Biochemist: A tryptophan in a loop of the target, a DUF488 domain-containing protein, offers a binder both a broad ring and a backbone to pair with. Our binder is a nanobody.

The target sequence is: MDIRLKRAYDHAARSDGPRILVDRIWPRGVAKEDADIAHWLKGLAPSSELRKWFGHDPDRWPGFRDRYFKELKSDGAAEDLDLFRQILKEHKRVTLVFAAKDTDHNNAVALRDFALSDQL

The starting nanobody is: QLQLVESGGGLVQAGGSMRLSCAASGTISLYPVGWHRQAPGKQRELVARILFSSTKYDDSVKGRFTISRDNTKNTVYLQMNSLKVEDTAVYYCAASSYVSGGGVPLKSYWGQGTQVTVSS

Backbone model:
Amino acid sequence: MDIRLKRAYDHAARSDGPRILVDRIWPRGVAKEDADIAHWLKGLAPSSELRKWFGHDPDRWPGFRDRYFKELKSDGAAEDLDLFRQILKEHKRVTLVFAAKDTDHNNAVALRDFALSDQL
Amino acid sequence: QLQLVESGGGLVQAGGSMRLSCAASGTISLYPVGWHRQAPGKQRELVARILFSSTKYDDSVKGRFTISRDNTKNTVYLQMNSLKVEDTAVYYCAASSYVSGGGVPLKSYWGQGTQVTVSS
């Protein structure tokens, strides 16, 4: 299982496999027809409250991961998490698409960590 | 570019059965796939949708129609039983990006349609 990460502002490639947008809001300035998003799983995005609290502060990263993992296990994410499981089952590679500038500390990184751990 | 080709339509007597096929030029499993129909003077309506193992049907066809997928043949089927005159329509296969919570797909691929005519 190969889970890749790519910013929405980087060009889509055929080697990406199915492209899954995991942000709640569409990335500003990205044309929908050019993004080649196969699935927009809004239920996998962190809550607005958690995103605001995190503020992309690296010191808050472990707290963000812990709270985000809790949100992924909640009823609010259950349908989209089930769809995500099915996508991973049917494809050897997927790409999680995200807007954040910080490529090391964002919701897509945390989602990949969640999926590669036994918590998925 | 995903191309879809419907087949299997034609003339059938009320109470009869018919199976429609939707063959795809690309990997159809990347997208939810739906069968839609458009009767004369009416808007196109979703009849059935399949996304992995999840299926959904319009109330007017529940128990009579079955949507299924064969990934090895890259084909989606609509088995139509107990056909009624009101099932007369052009039937279209569509593969569309998925957006959580419903809404307008980001990108859609449509077939040319196949006519189904149910006579009394």

How do they meet?

Structural biologist: The nanobody's CDR3 pairs backbone to backbone with that tryptophan, Trp40, and with target Ala38. CDR1 lies beside target His39, and CDR2 leans on the target helix bearing Leu83 and Ile87. Numbering runs sequentially along each chain, without an antibody scheme. All structures and binding changes here are computed predictions, not observations.

Biochemist: Each trial alters the incumbent, the best nanobody so far. The first combines Y31S and F52K. Tyr31 rests on target Ala38, and Phe52 on target His39, Leu83, Gln86, Ile87 and Glu90. Is the variant predicted to bind more strongly or more weakly?

Structural biologist: More weakly, and it has no reliable pose. Losing both aromatic rings may cost hydrophobic contact.

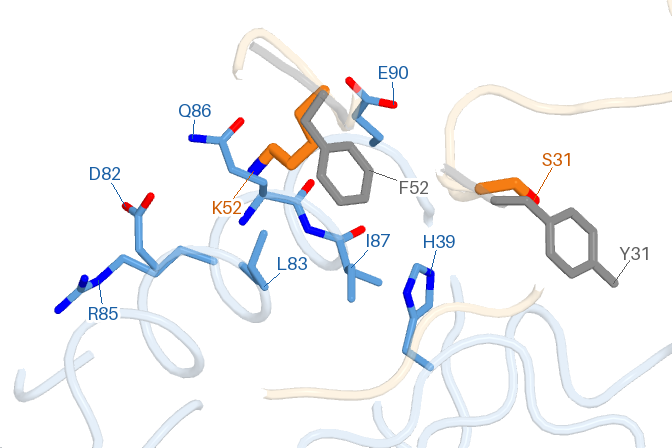
F52K and Y31S on the earlier pose near target His39, Leu83 and Glu90, with old side chains gray, new ones orange and target residues blue. The close-ups each come from a single predicted structure, whose polar contacts are dashed; the text follows the consensus of the predictions, so the two can differ.

Biochemist: Next come F52Q and S100E. Phe52 covers the helix, while Ser100 hydrogen-bonds to target Asp80 and the backbone of Trp40 and Lys42. Is predicted binding unchanged?

Structural biologist: No, it drops sharply. The model cannot place this variant with confidence, but a glutamate near target Asp80 could be both crowded and repelled.

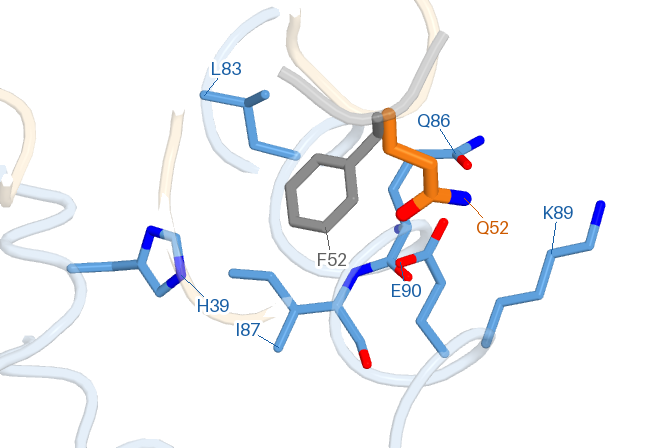
F52Q on the earlier pose, beside target His39, Leu83 and Ile87.

Biochemist: L51G and V99T replace residues lying against target Leu83 and Trp40, respectively. Do they give better predicted affinity?

Structural biologist: No, much poorer, with no dependable pose. Glycine removes a side chain and threonine adds polarity, so either could weaken a hydrophobic contact.

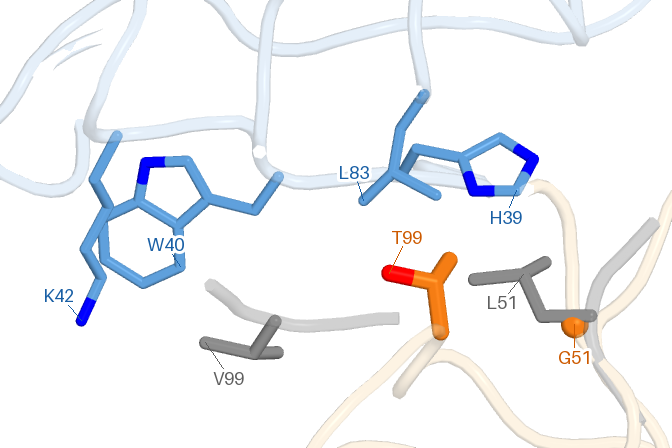
V99T and L51G on the earlier pose, near target Trp40 and Leu83.

Biochemist: What about P32Y with S100Q? Pro32 only grazes target His39, while Ser100 bonds to the target loop and Asp80. Is this a stronger or weaker binder in the model?

Structural biologist: Far weaker, and its placement is uncertain. Glutamine can hydrogen-bond but may be too long for serine's spot; losing proline might also reshape CDR1.

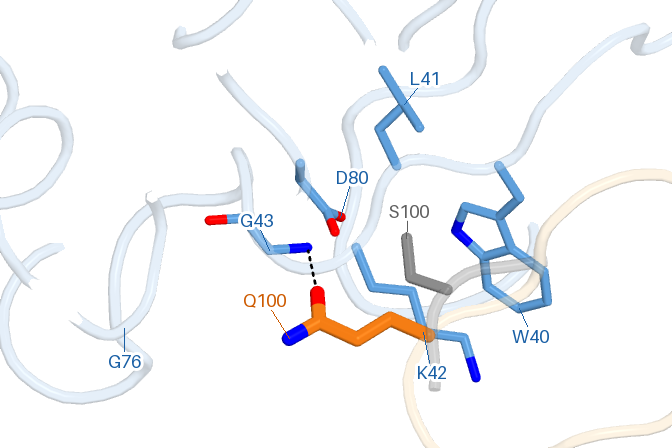
S100Q beside target Trp40, Lys42 and Asp80.

Biochemist: Y98L comes with S100F. Tyr98 pairs with the backbone of target Ala38 and Trp40 and touches His39, Leu41 and Leu83; Ser100 bonds alongside it. Does computed binding stay the same?

Structural biologist: No, it falls steeply, and no trustworthy pose emerges. Leucine may cover less surface than tyrosine, and phenylalanine cannot replace serine's hydroxyl.

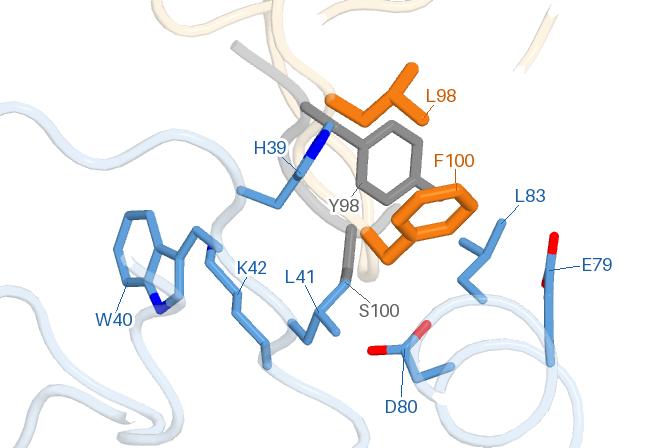
S100F and Y98L among target His39, Trp40, Asp80 and Leu83.

Biochemist: In CDR1, take S29H and L30R. Ser29 brushes target Glu90 and His91; Leu30 contacts target Pro18 and His91, and its backbone bonds to His39. Is better affinity expected?

Structural biologist: No, far poorer. Without a credible pose the cause is unclear, though the larger side chains may not fit.

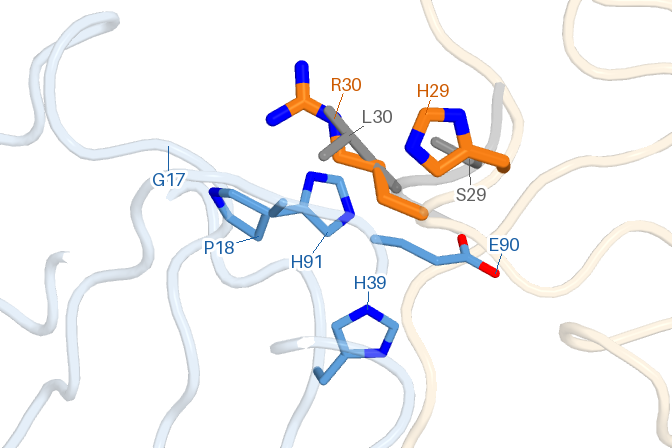
L30R and S29H near target Pro18, Glu90 and His91.

Biochemist: Y98F and S100T alter the residues that pair with target Trp40's backbone, removing a hydroxyl and adding a methyl. Is predicted binding stronger or weaker?

Structural biologist: Much weaker, again without a settled pose. Such small changes suggest a demanding fit at one or both positions.

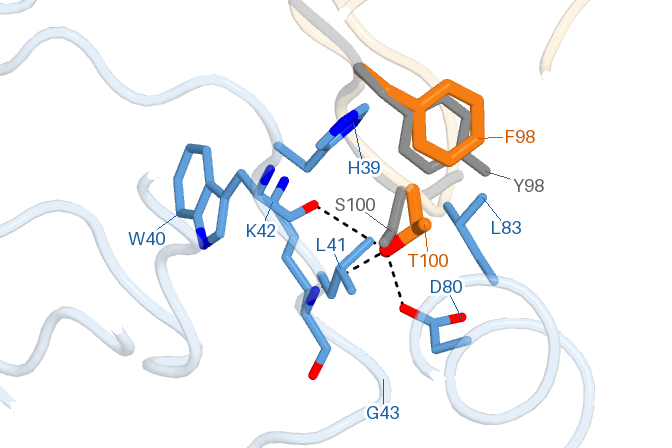
S100T and Y98F near target Trp40, Leu41 and Asp80.

Biochemist: Y31K and F52L replace the rings on target Ala38 and the helix. Do they leave modelled binding unchanged?

Structural biologist: No, it goes down. Lys31 finds no steady partner, and Leu52 keeps only target Leu83. Binder Leu30 moves onto the helix but loses its backbone bond to target His39, which may contribute.

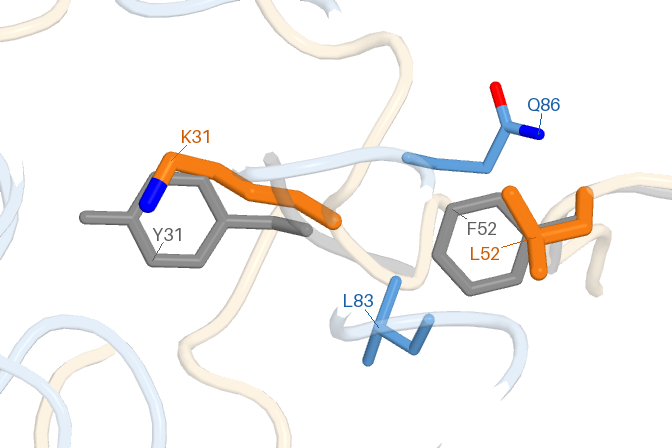
F52L and Y31K near target Leu83 and Gln86, with the old binder laid onto the new pose.

Biochemist: Now L30T with F52V. Leu30 sits against target Pro18 and His91, and Phe52 spans target His39 and the helix. Does predicted affinity improve?

Structural biologist: Yes, greatly, and this becomes the incumbent. The pose shifts: Thr30 settles on target Gln86, Ile87 and Glu90 while keeping the backbone bond to His39, and Val52 meets target Asp82 and Leu83. Binder Leu51 gains target Glu79, and Tyr98 trades its backbone bond with target Ala38 for one with His39. Shrinking residue 52 may free the helix for residue 30, but neither substitution can be credited alone.

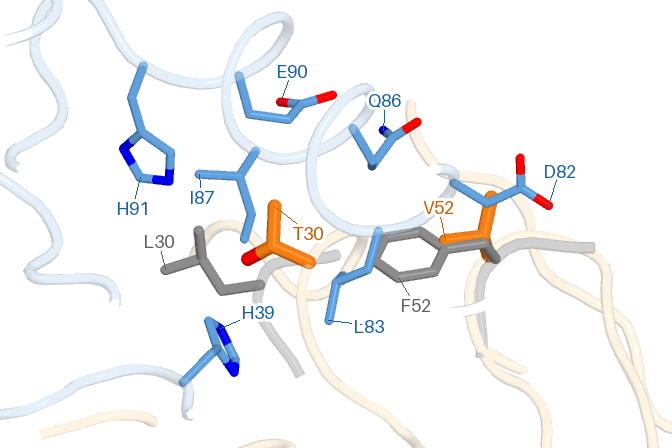
L30T and F52V near target His39, Leu83 and Ile87, with the old binder laid onto the new pose.

Biochemist: On that background come Y31E and Y98H. Both tyrosines touch target His39; Tyr98 also contacts target Leu41 and Leu83 and hydrogen-bonds to Glu79 and Asp80. Stronger or weaker, by prediction?

Structural biologist: Far weaker, with no reliable placement. Histidine may fall short of those acidic partners, and glutamate puts a charge where a ring lay.

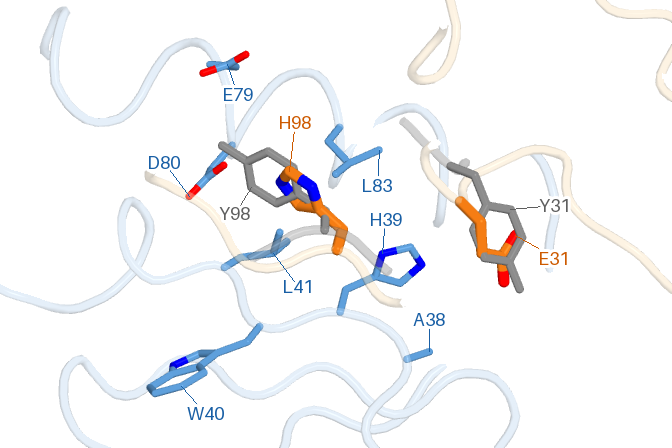
Y98H and Y31E near target His39, Glu79 and Asp80.

Biochemist: Consider S96E and S100M. Ser96 skims target His39, and Ser100 still bonds to the target loop and Asp80. Is computed binding unaffected?

Structural biologist: No, it falls a long way. Glu96 has no stable contact, and Met100 lies on target Lys42 and Gly43 without serine's hydrogen bonds, a plausible cost. Binder Val99 also loses target Trp40.

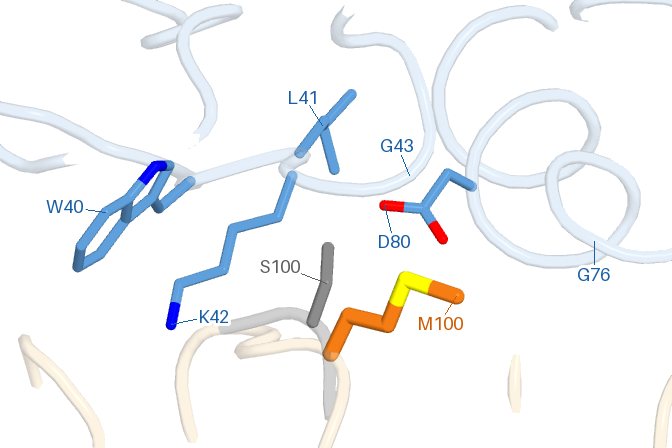
S100M beside target Lys42, Gly43 and Asp80.

Biochemist: T27K is paired with V52Y. Thr27 touches target Glu90, and Val52 target Asp82 and Leu83. Is modelled affinity better than the incumbent's?

Structural biologist: No, much poorer. Lys27 hardly reaches target His91. In a shifted pose, Tyr52 covers the helix and hydrogen-bonds to target His39 and His91, and binder Arg69 gains a salt bridge to target Glu90. But Thr30 leaves the helix, suggesting that the ring competes for its place and the new bonds do not compensate.

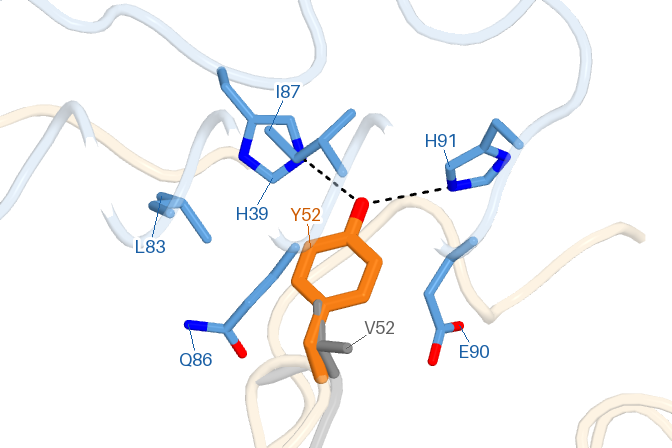
V52Y near target His39, Ile87 and His91, with the old binder laid onto the new pose.

Biochemist: And T30N with V52H? Both old residues rest on the target helix, Thr30 around Ile87 and Val52 around Leu83. Is a stronger or weaker binder expected?

Structural biologist: Weaker. The pose shifts, His52 hydrogen-bonds to target His39 and Glu90, and Asn30 ends up on target Pro18. Residue 30 losing its helix contacts and backbone bond is a likely cause.

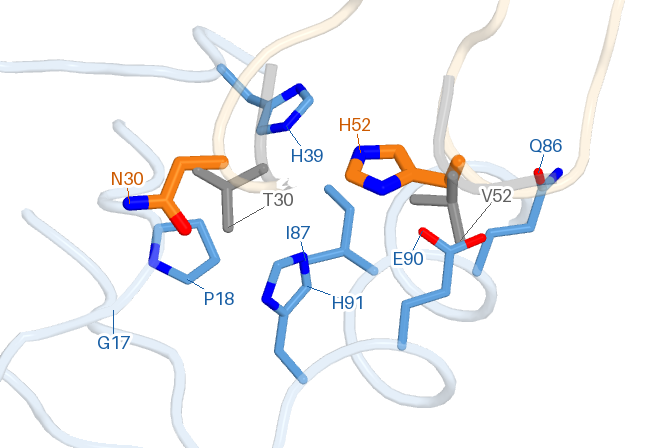
T30N and V52H near target Pro18, His39 and Glu90, with the old binder laid onto the new pose.

Biochemist: Next are I28L and S96N. Ile28 has no consistent target contact, and Ser96 just brushes target His39. Do they leave predicted binding unchanged?

Structural biologist: No, it goes up, and both carry forward in the new incumbent. Leu28 still has no steady partner and Asn96 still only brushes target His39, so the contacts do not explain the gain.

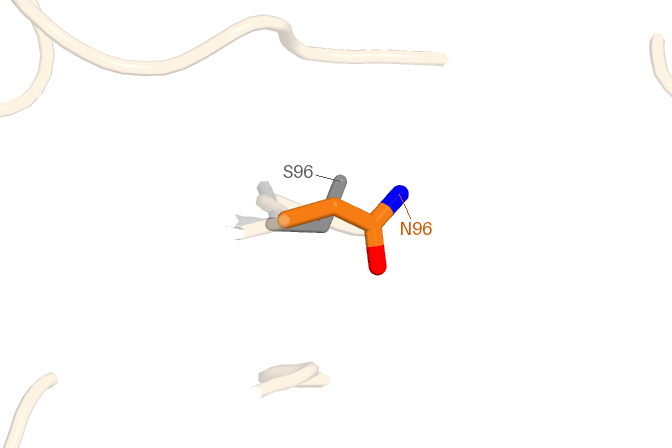
S96N, with no target residue close enough to be drawn.

Biochemist: Then S29H with K107R. Ser29 now hydrogen-bonds to target Gln86 and Glu90, and Lys107 forms a salt bridge with target Asp36. Does computed affinity improve?

Structural biologist: No, it is far poorer. Arg107 keeps the bridge, and His29 bonds to target Glu90 but no longer to Gln86. That loss may matter, though the contacts change little for so large a drop.

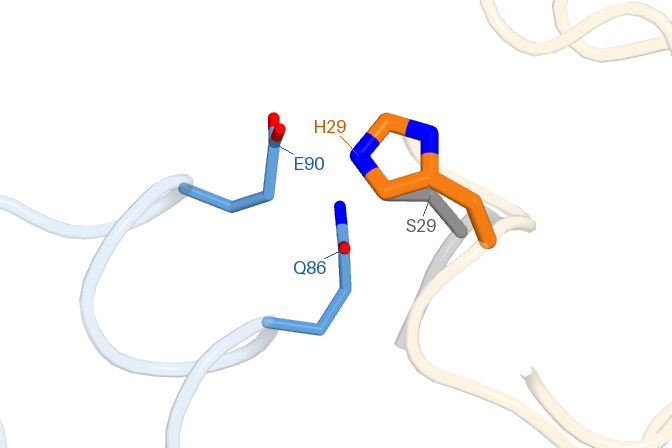
S29H beside target Gln86 and Glu90.

Biochemist: What of T30L and Y98V? Thr30 lies on the helix, and Tyr98 reaches from the target loop to Glu79 and Asp80. Stronger or weaker in the prediction?

Structural biologist: Much weaker. Val98 keeps the backbone bonds but misses both acids. Leu30 touches target Pro18 and Ile87, and binder Ser29 loses its bond to target Gln86. Lost polar contacts in either loop could be responsible.

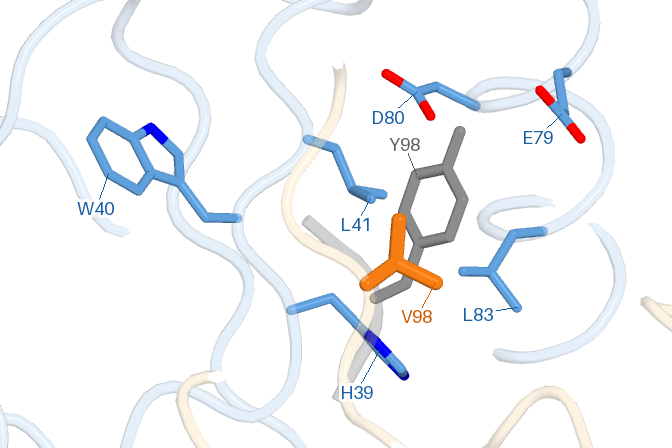
Y98V among target His39, Glu79, Asp80 and Leu83.

Biochemist: T30N now accompanies V52T. Thr30 contacts target His39, Gln86, Ile87 and Glu90, and Val52 target Leu83. Does modelled binding hold steady?

Structural biologist: No, it drops heavily. The pose moves, with Asn30 on target Gly17 and Pro18 and Thr52 bonding to target Gln86. Binder Ser29 loses its helix bonds. Since threonine is about valine's size, smallness at 52 seems insufficient by itself.

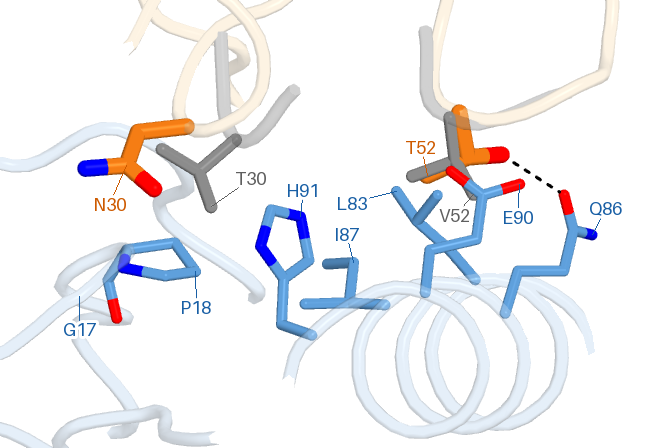
T30N and V52T near target Pro18, Gln86 and Ile87, with the old binder laid onto the new pose.

Biochemist: Take S29R and N96R. Ser29 bonds to target Gln86 and Glu90, while Asn96 grazes target His39. Is predicted affinity better?

Structural biologist: No, far poorer. The pose shifts, Arg29 makes only a backbone bond to target His91, and Arg96 finds no lasting partner. Binder Thr30 loses its bond to target His39, so the added bulk or charge may dislodge CDR1.

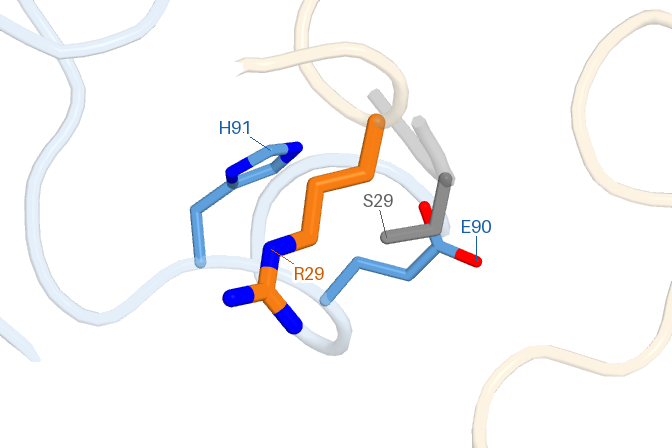
S29R near target Glu90 and His91, with the old binder laid onto the new pose.

Biochemist: Which design comes out best overall?

Structural biologist: The one carrying I28L, L30T, F52V and S96N. It is predicted to bind far better than the start, with a confidently modelled interface.

Its sequence is: QLQLVESGGGLVQAGGSMRLSCAASGTLSTYPVGWHRQAPGKQRELVARILVSSTKYDDSVKGRFTISRDNTKNTVYLQMNSLKVEDTAVYYCAANSYVSGGGVPLKSYWGQGTQVTVSS

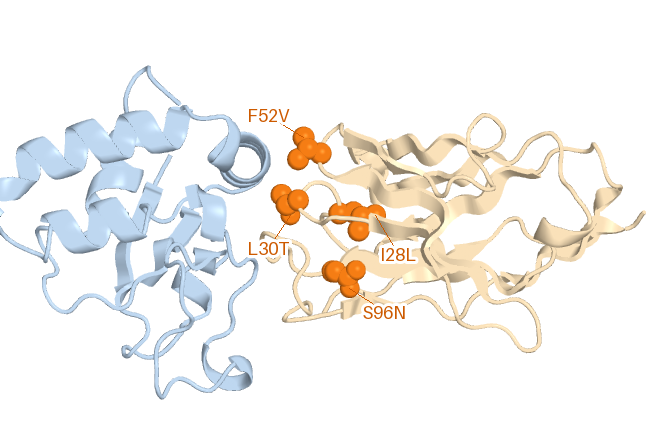
The whole final complex, target pale blue and binder pale orange, with side chains that differ from the start as orange spheres.

Biochemist: So what does this target want from a binder?

Structural biologist: Substitutions always come in pairs here, so preferences at single positions are inferences. The predictions favor a CDR3 paired with target Trp40's backbone, with a tyrosine at 98 reaching target Glu79 and Asp80 and a small serine at 100 bonding to the loop and Asp80. Hydrophobic Val99 covers target Trp40, Leu106 lies on target Trp26, Lys32 and Ile37, and Lys107 offers a positive charge to target Asp36.

Along the helix, they favor small hydroxyl-bearing residues, Ser29 and Thr30, against target Gln86 and Glu90, with Thr30's backbone bonded to target His39 and Tyr31 beside it. Aliphatic Leu51 and compact Val52 suit target Leu83. Leu28 and Asn96 are favored together, for no evident reason.

They disfavor enlarging binder positions 29 or 100, replacing Tyr98, and combinations at 30 and 52 that draw CDR1 off the helix, even when a ring at 52 makes extra contacts of its own.